# Substitutions in a minibinder against an actinomycete acyl carrier protein

An exposed methionine, flanked by leucine and valine and bordered by acidic side chains, marks the site on the target, an acyl carrier protein from Actinomycetes. An 85-residue minibinder faces it with helices 2 and 4. All structures, and all gains or losses in binding, are computed rather than measured.

Target sequence: MAQTEQEILAGLAEIINEETGLEPAEVQPEKSFTEDLDIDSLSMMTIVVNAEEKFDVRIPDDDVKNLSTVGDAVSYIKGAQG

Starting binder: MNLEELRRELLRQVEDARRGMASLSAFFDTLRYFATLQGEDIERALRIVSEVLEAARRDPHGSARAVAILRAYRRFLRNLRRRRQ

Co-folded model of the target and the binder:
């Protein structure tokens, strides 16, 4: 099921809020998971698995390392859906 | 992995964490296994995780890392249960 980038971003912001407490408004495409949002490795993996479930995609371990920013994740998910 | 193996696997992960050998890969794989669960199996997994977590919290020689991992599992399963009810 293909979603818009805005729908993916909104869903990802919900996942990040639930996992970390960060307000959805802080979750913007340019933000780095580690440097800007201070997301640790356990939280990152949890976010990835929840995103796989929500968006019905698979994100191999090797590809997770390439998801530096929220925008990277949105683009990956959009491309994987499609 | 399956529910019959879950308790043993969690205890192994607790011991690995105690030794400073916690595996992010094992964490990831375990969450992916949980994501496949439906209905009663979610409840069974949650009960097992909760029991291991409570034992780990009471262990005077326990590991903060092990507790953090088990809490993450419990939260994931609680959220999963809510979404699939």
């Amino acid at each position: 099921m293909a979603q818009t980038e805005q729908e993916i971003l909104a869903g990802l912001a919900e996942i990040i809020n639930e996992e970390t407490g960060l307000e959805p408004a802080e979750v913007q495409p340019e933000k780095s998971f580690t440097e800007d949002l201070d997301i640790d490795s356990l939280s990152m993996m949890t976010i990835v698995v929840n995103a796989e479930e929500k968006f019905d995609v698979r994100i191999p371990d090797d590809d997770v390392k390439n998801l530096s920013t929220v925008g990277d994740a949105v683009s990956y998910i959009k491309g994987a859906q499609g | 992995m399956n529910l019959e193996e879950l308790r043993r696997e969690l205890l192994r992960q607790v011991e690995d964490a105690r030794r400073g050998m916690a595996s992010l890969s094992a964490f990831f794989d375990t969450l992916r296994y949980f994501a496949t669960l439906q209905g009663e199996d979610i409840e069974r997994a949650l009960r097992i995780v909760s029991e291991v977590l409570e034992a780990a919290r009471r262990d005077p020689h326990g590991s903060a890392r092990a507790v953090a991992i088990l809490r993450a599992y419990r939260r994931f399963l609680r959220n999963l249960r809510r979404r699939r009810q």

Each candidate is built from and compared with the incumbent, the best design so far. Substitutions are always in the binder.

(1) The substitutions are F to Y at position 28, R to K at 75 and R to I at 83. F28 lies against target M45, V48, V49, D61 and V64, R75 pairs with target E19, and R83 grazes target N50. The set is notable because it is predicted to impair binding severely. No reliable pose emerges, possibly because the tyrosine hydroxyl suits the largely nonpolar patch poorly. The starting design stays.

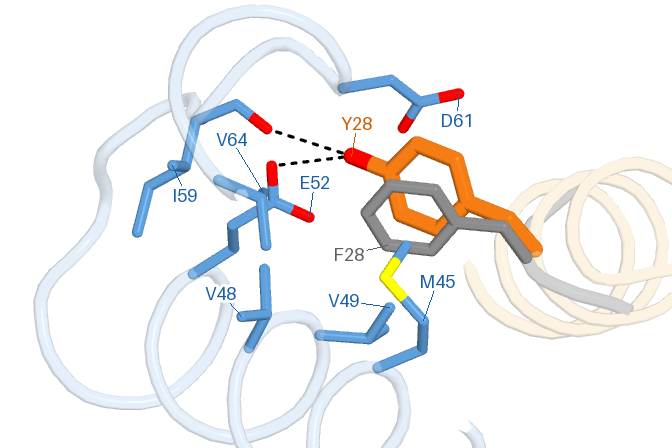
F to Y at position 28 near target M45, V48 and V64, with the old side chain gray, the new one orange and target residues blue. Only one of the repeated predictions is pictured each time, with dashes for its possible hydrogen bonds; only those that persist from model to model count as bonds in the text.

(2) The candidate carries F to I at position 27, A to V at 35 and A to F at 68. F27 contacts target L42 and M45, A35 meets target E53, and A68 grazes target L42. The predicted outcome is a more stable complex, making this the incumbent. I27 keeps the same partners, V35 adds target V49, and F68 rests on target L42. Broader nonpolar coverage probably helps, though no substitution is isolated.

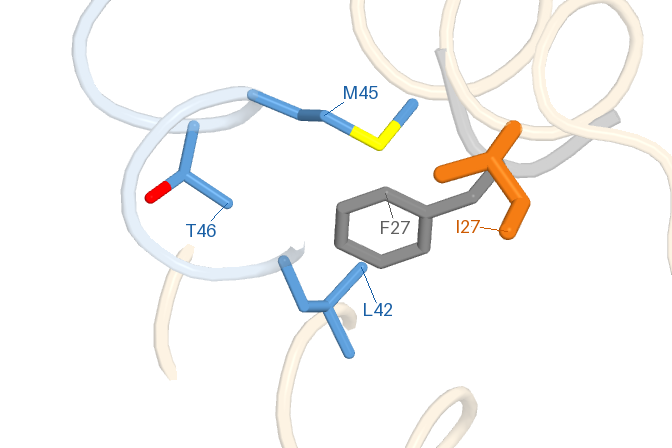
F to I at position 27, with target L42, M45 and T46.

(3) The changes are L to A at position 24, L to F at 31 and V to H at 35. On the target, L24 touches M45, L31 covers M45, T46 and V49, and V35 meets V49 and E53. The modelled hold is far looser. No dependable pose remains, perhaps because rings crowd the surface around target V49.

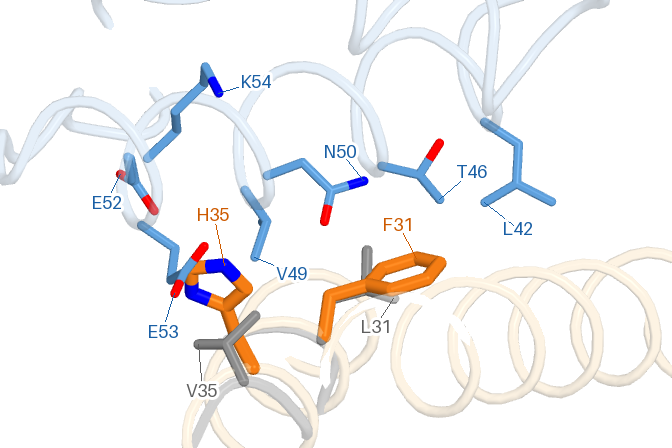
L to F at position 31 and V to H at 35, overlaid on the earlier pose near target T46, V49 and E53.

(4) The substitutions are R to L at position 32, A to D at 72 and R to L at 83. R32 forms salt bridges with target E52 and D61, A72 touches target L42, and R83 hydrogen-bonds to target N50. The set merits attention because computed binding falls sharply. The pose is uncertain; lost charge pairing and a carboxylate beside leucine are both plausible causes.

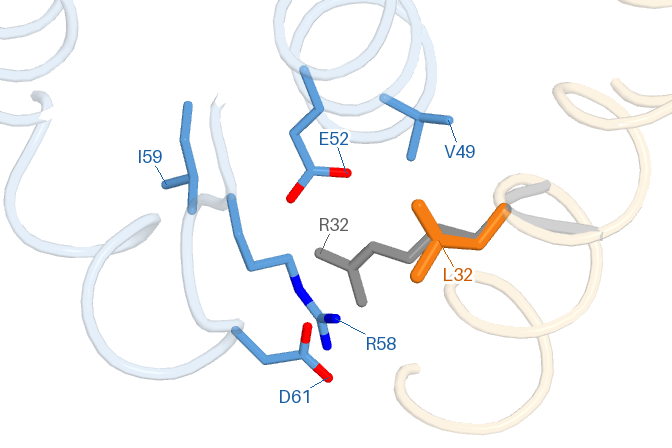
R to L at position 32, overlaid on the earlier pose near target E52, I59 and D61.

(5) The candidate carries F to D at position 28 and R to H at 32, replacing the ring on the target's M45 patch and the partner of its E52 and D61. The predicted outcome is a greatly destabilized complex with no clear pose. Aspartate likely disfavors a nonpolar patch beside target D61, while histidine lacks arginine's reach and dependable charge.

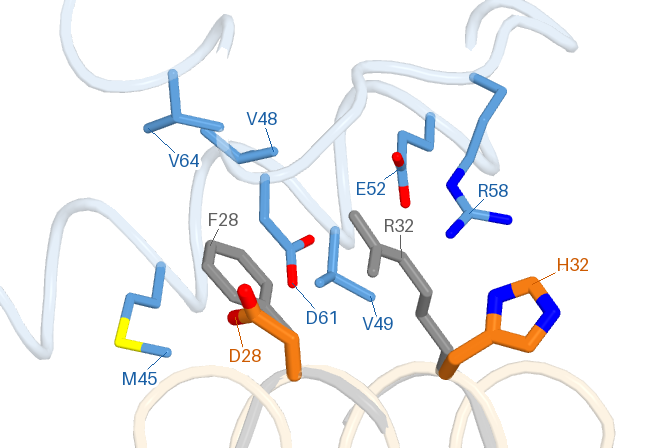
F to D at position 28 and R to H at 32, overlaid on the earlier pose near target M45, E52 and D61.

(6) The changes are S to Y at position 25 and N to Y at 79. S25 grazes target D61, and N79 hydrogen-bonds to target E19. The expected hold is much looser. The binder cannot be placed reliably, and these light contacts do not explain so large a loss.

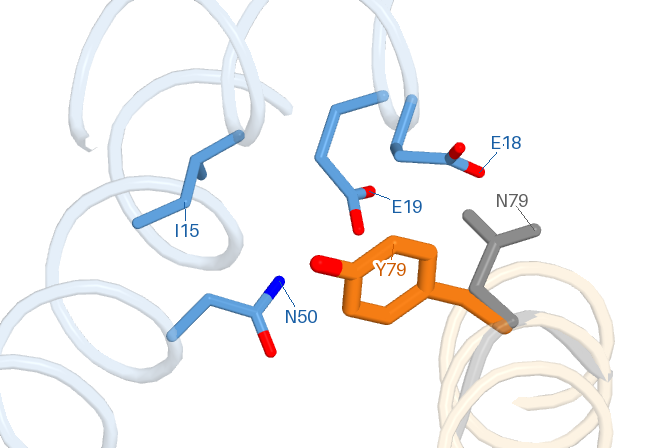
N to Y at position 79, overlaid on the earlier pose near target E18 and E19.

(7) The substitutions are L to P at position 31, F to I at 76 and R to A at 82. L31 and F76 both cover target T46 and V49, and R82 pairs with target E18. The set is of interest because predicted binding suffers heavily. No trustworthy pose results. Proline probably disrupts helix 2, although the other losses may contribute.

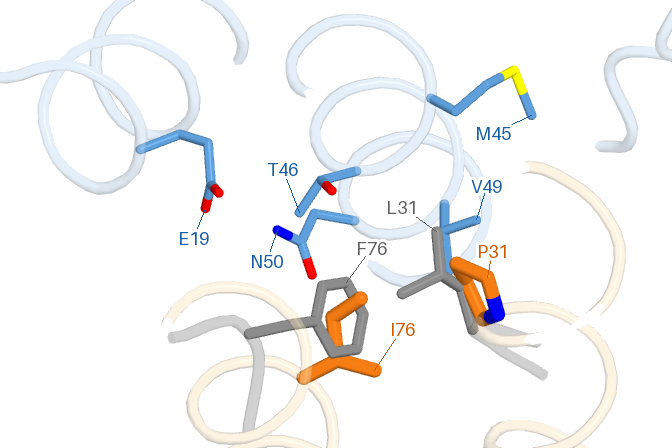
L to P at position 31 and F to I at 76, with target M45, T46 and V49.

(8) The candidate carries L to A at position 24, which touches target M45, and V to M at 35, which meets target V49 and E53. The computed outcome is a stabilized complex and a new incumbent. A24 still touches target M45, while M35 adds target N50, plausibly through its flexible reach. A24 also appears in candidate 3, which suggests that the rings cause that loss.

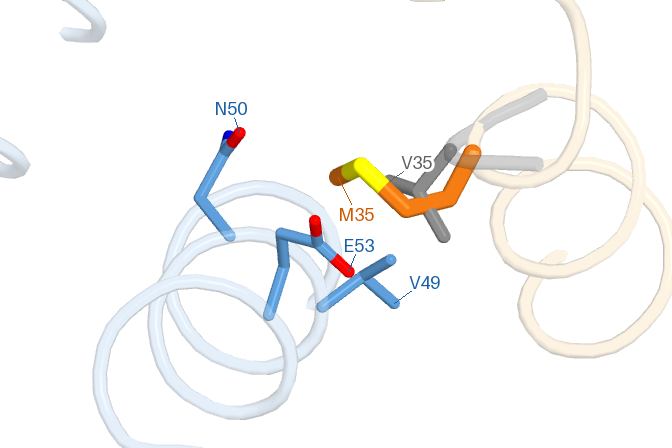
V to M at position 35, with target V49, N50 and E53.

(9) The changes are F to L at position 28, F to A at 68 and R to E at 71. F28 spans the target's M45 patch, F68 touches target D40 and L42, and R71 has no steady partner. The predicted hold is tighter, and all three carry forward. L28 retains only target M45 and D61, A68 grazes target L42, and E71 stays free. Binder S25 and R65 gain hydrogen bonds to target D61 and S41, respectively, so smaller side chains may let the helices settle, despite binder D29 nearing target D61.

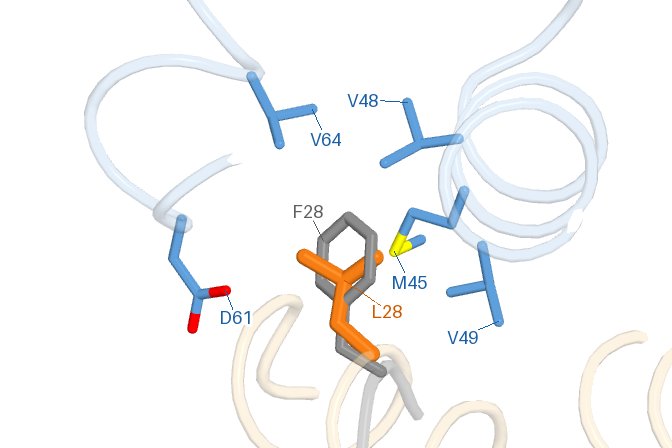
F to L at position 28, with target M45, V48, V49, D61 and V64.

(10) The substitutions are A to V at position 68 and R to E at 75, where the old residues skim target L42 and E19, respectively. The pair deserves a look because modelled binding is greatly impaired. The pose shifts, neither new residue makes steady contact, and binder R65 loses its bond to target S41. Repulsion between binder E75 and target E19 may contribute.

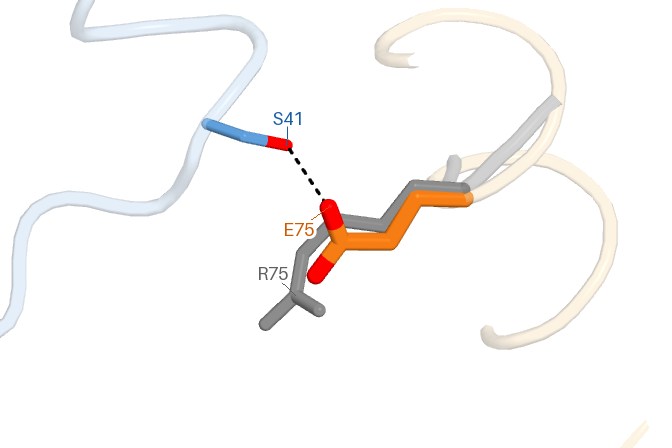
R to E at position 75, with the old binder overlaid on the new pose and target S41 drawn.

(11) The candidate carries M to Q at position 35, which lies on target V49, N50 and E53, and R to E at 78, which lacks a steady partner. The predicted outcome is essentially unchanged stability, so the incumbent stays. Q35 hydrogen-bonds to the target's N50 and V49 backbone, perhaps offsetting lost nonpolar packing.

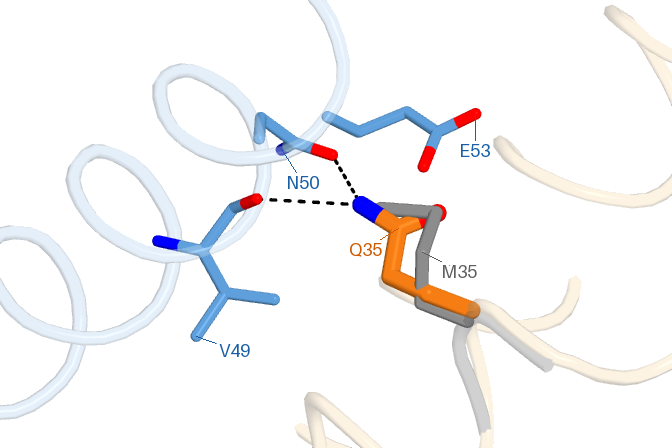
M to Q at position 35, with target V49, N50 and E53.

(12) The changes are I to V at position 27, L to V at 28 and R to Q at 75. On the target, I27 touches L42 and M45, L28 touches M45 and D61, and R75 skims E19. The computed hold is looser. Both valines reach only target M45, and the hydrogen bonds from binder S25 and R65 disappear, suggesting that valine is too short at one or both positions.

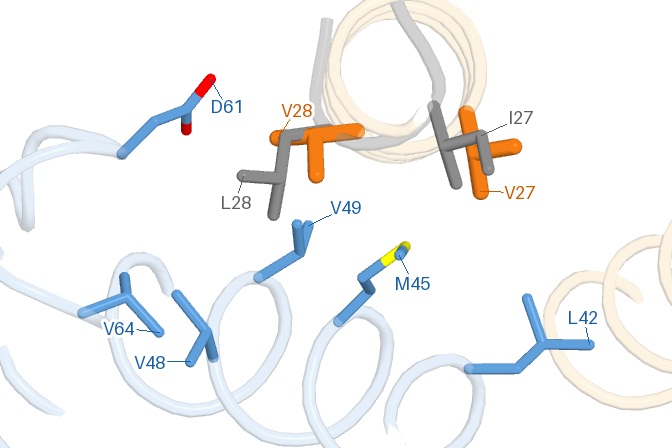
I to V at position 27 and L to V at 28, with target L42, M45 and D61.

(13) The substitutions are N to K at position 79 and R to K at 83 and 84. N79 grazes target E18, R83 hydrogen-bonds to target N50, and R84 pairs with target E53. The set is informative because predicted binding hardly moves, and the incumbent stays. K79 and K83 form salt bridges with target E19 and E18, respectively, while K84 disengages, so gains and losses may cancel.

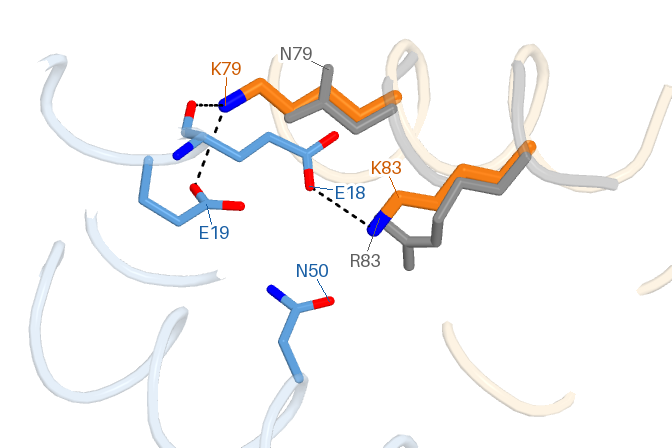
N to K at position 79 and R to K at 83, with target E18, E19 and N50.

(14) The candidate carries A to E at position 24, I to M at 27 and I to T at 69. A24 skims target M45, I27 covers target L42 and M45, and I69 touches target L42. The expected outcome is a complex of similar stability, and the incumbent remains. M27 keeps the same partners, and E24 lies against target M45, possibly compensating as T69 recedes and binder R65 loses its hydrogen bond.

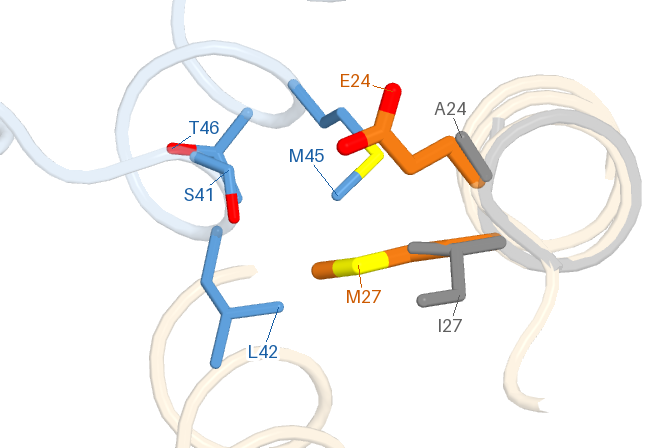
A to E at position 24 and I to M at 27, with target S41, L42 and M45.

(15) The changes are S to M at position 25, R to K at 32 and F to A at 76. S25 bonds to target D61, R32 engages the target's E52, D61 and I59 backbone, and F76 covers target T46 and V49. The predicted hold is far looser. M25 and A76 make only glancing contact, and K32 sits near target R58 without salt bridges, suggesting that positive charge alone is insufficient.

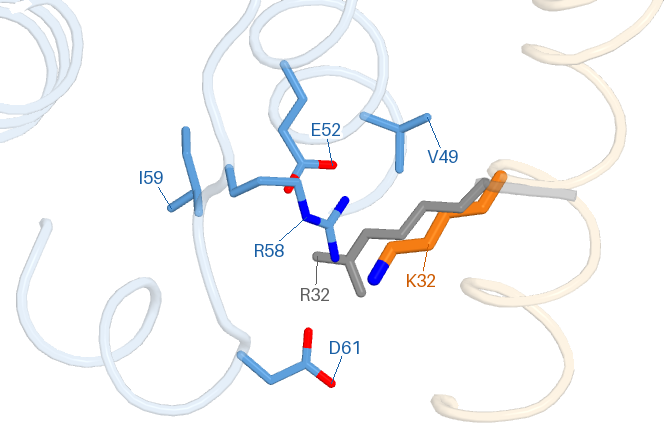
R to K at position 32, with target E52, R58, I59 and D61.

(16) The substitutions are S to V at position 25 and R to E at 32, replacing polar partners of target D61. The pair is worth examining because computed binding drops steeply. No credible pose appears. Valine cannot supply serine's hydrogen bond, and target E52 and D61 probably repel the glutamate.

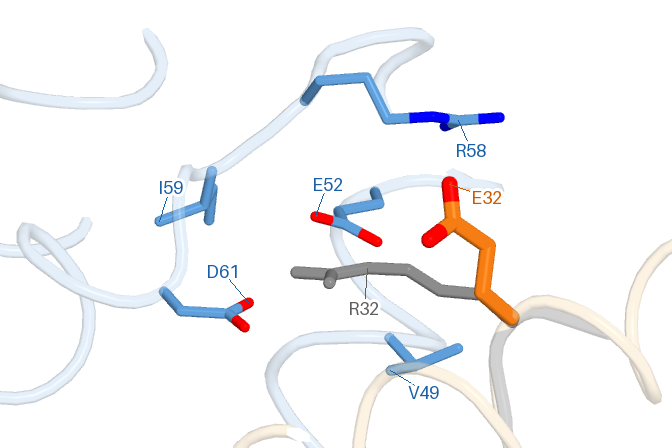
R to E at position 32, overlaid on the earlier pose near target E52 and D61.

(17) The candidate carries L to V at position 28, which touches target M45 and D61, and R to E at 32, which bridges target E52 and D61. The predicted outcome is a strongly destabilized complex without a settled pose. The charge reversal shared with candidate 16 is the likeliest cause, though it is never tested alone.

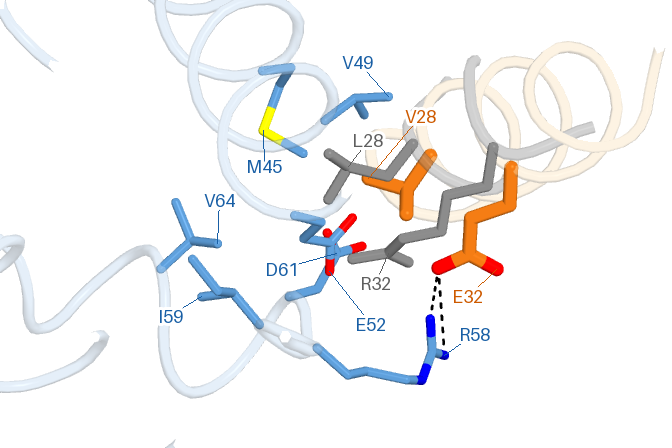
L to V at position 28 and R to E at 32, with target M45, E52 and D61.

The best design is candidate 9, predicted to bind far better than the start. It carries A24, I27, L28, M35 and E71, with position 68 back at alanine.

Final binder: MNLEELRRELLRQVEDARRGMASASAILDTLRYFMTLQGEDIERALRIVSEVLEAARRDPHGSARAVAILEAYRRFLRNLRRRRQ

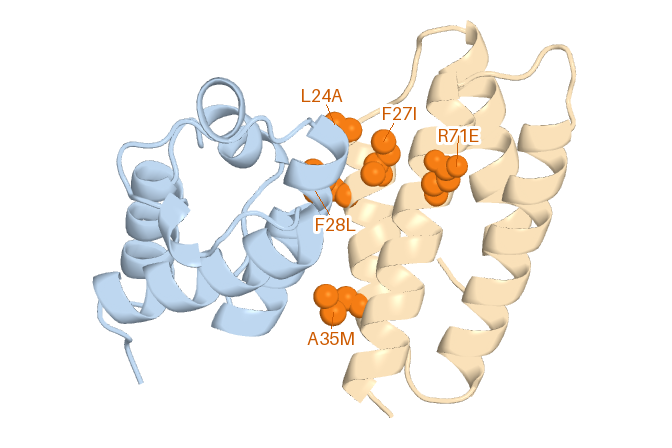
The final complex, with the target pale blue, the binder pale orange and side chains that differ from the start as orange spheres.

The predictions favor a nonpolar face over target L42, M45, T46 and V49: medium-sized aliphatic side chains at binder positions 27, 28 and 31, supported by I69 and F76. They favor arginine at position 32, reaching target E52 and D61, and a long, neutral methionine or glutamine at 35. Binder S25 and R65 add hydrogen bonds, while basic residues near the C terminus can trade partners along the acidic rim. Although the evidence comes from combined substitutions, the predictions argue against replacing R32, shortening both 27 and 28 to valine, placing polar groups at 28, putting proline or a ring at 31, shrinking F76, or adding acids at 72 or 75.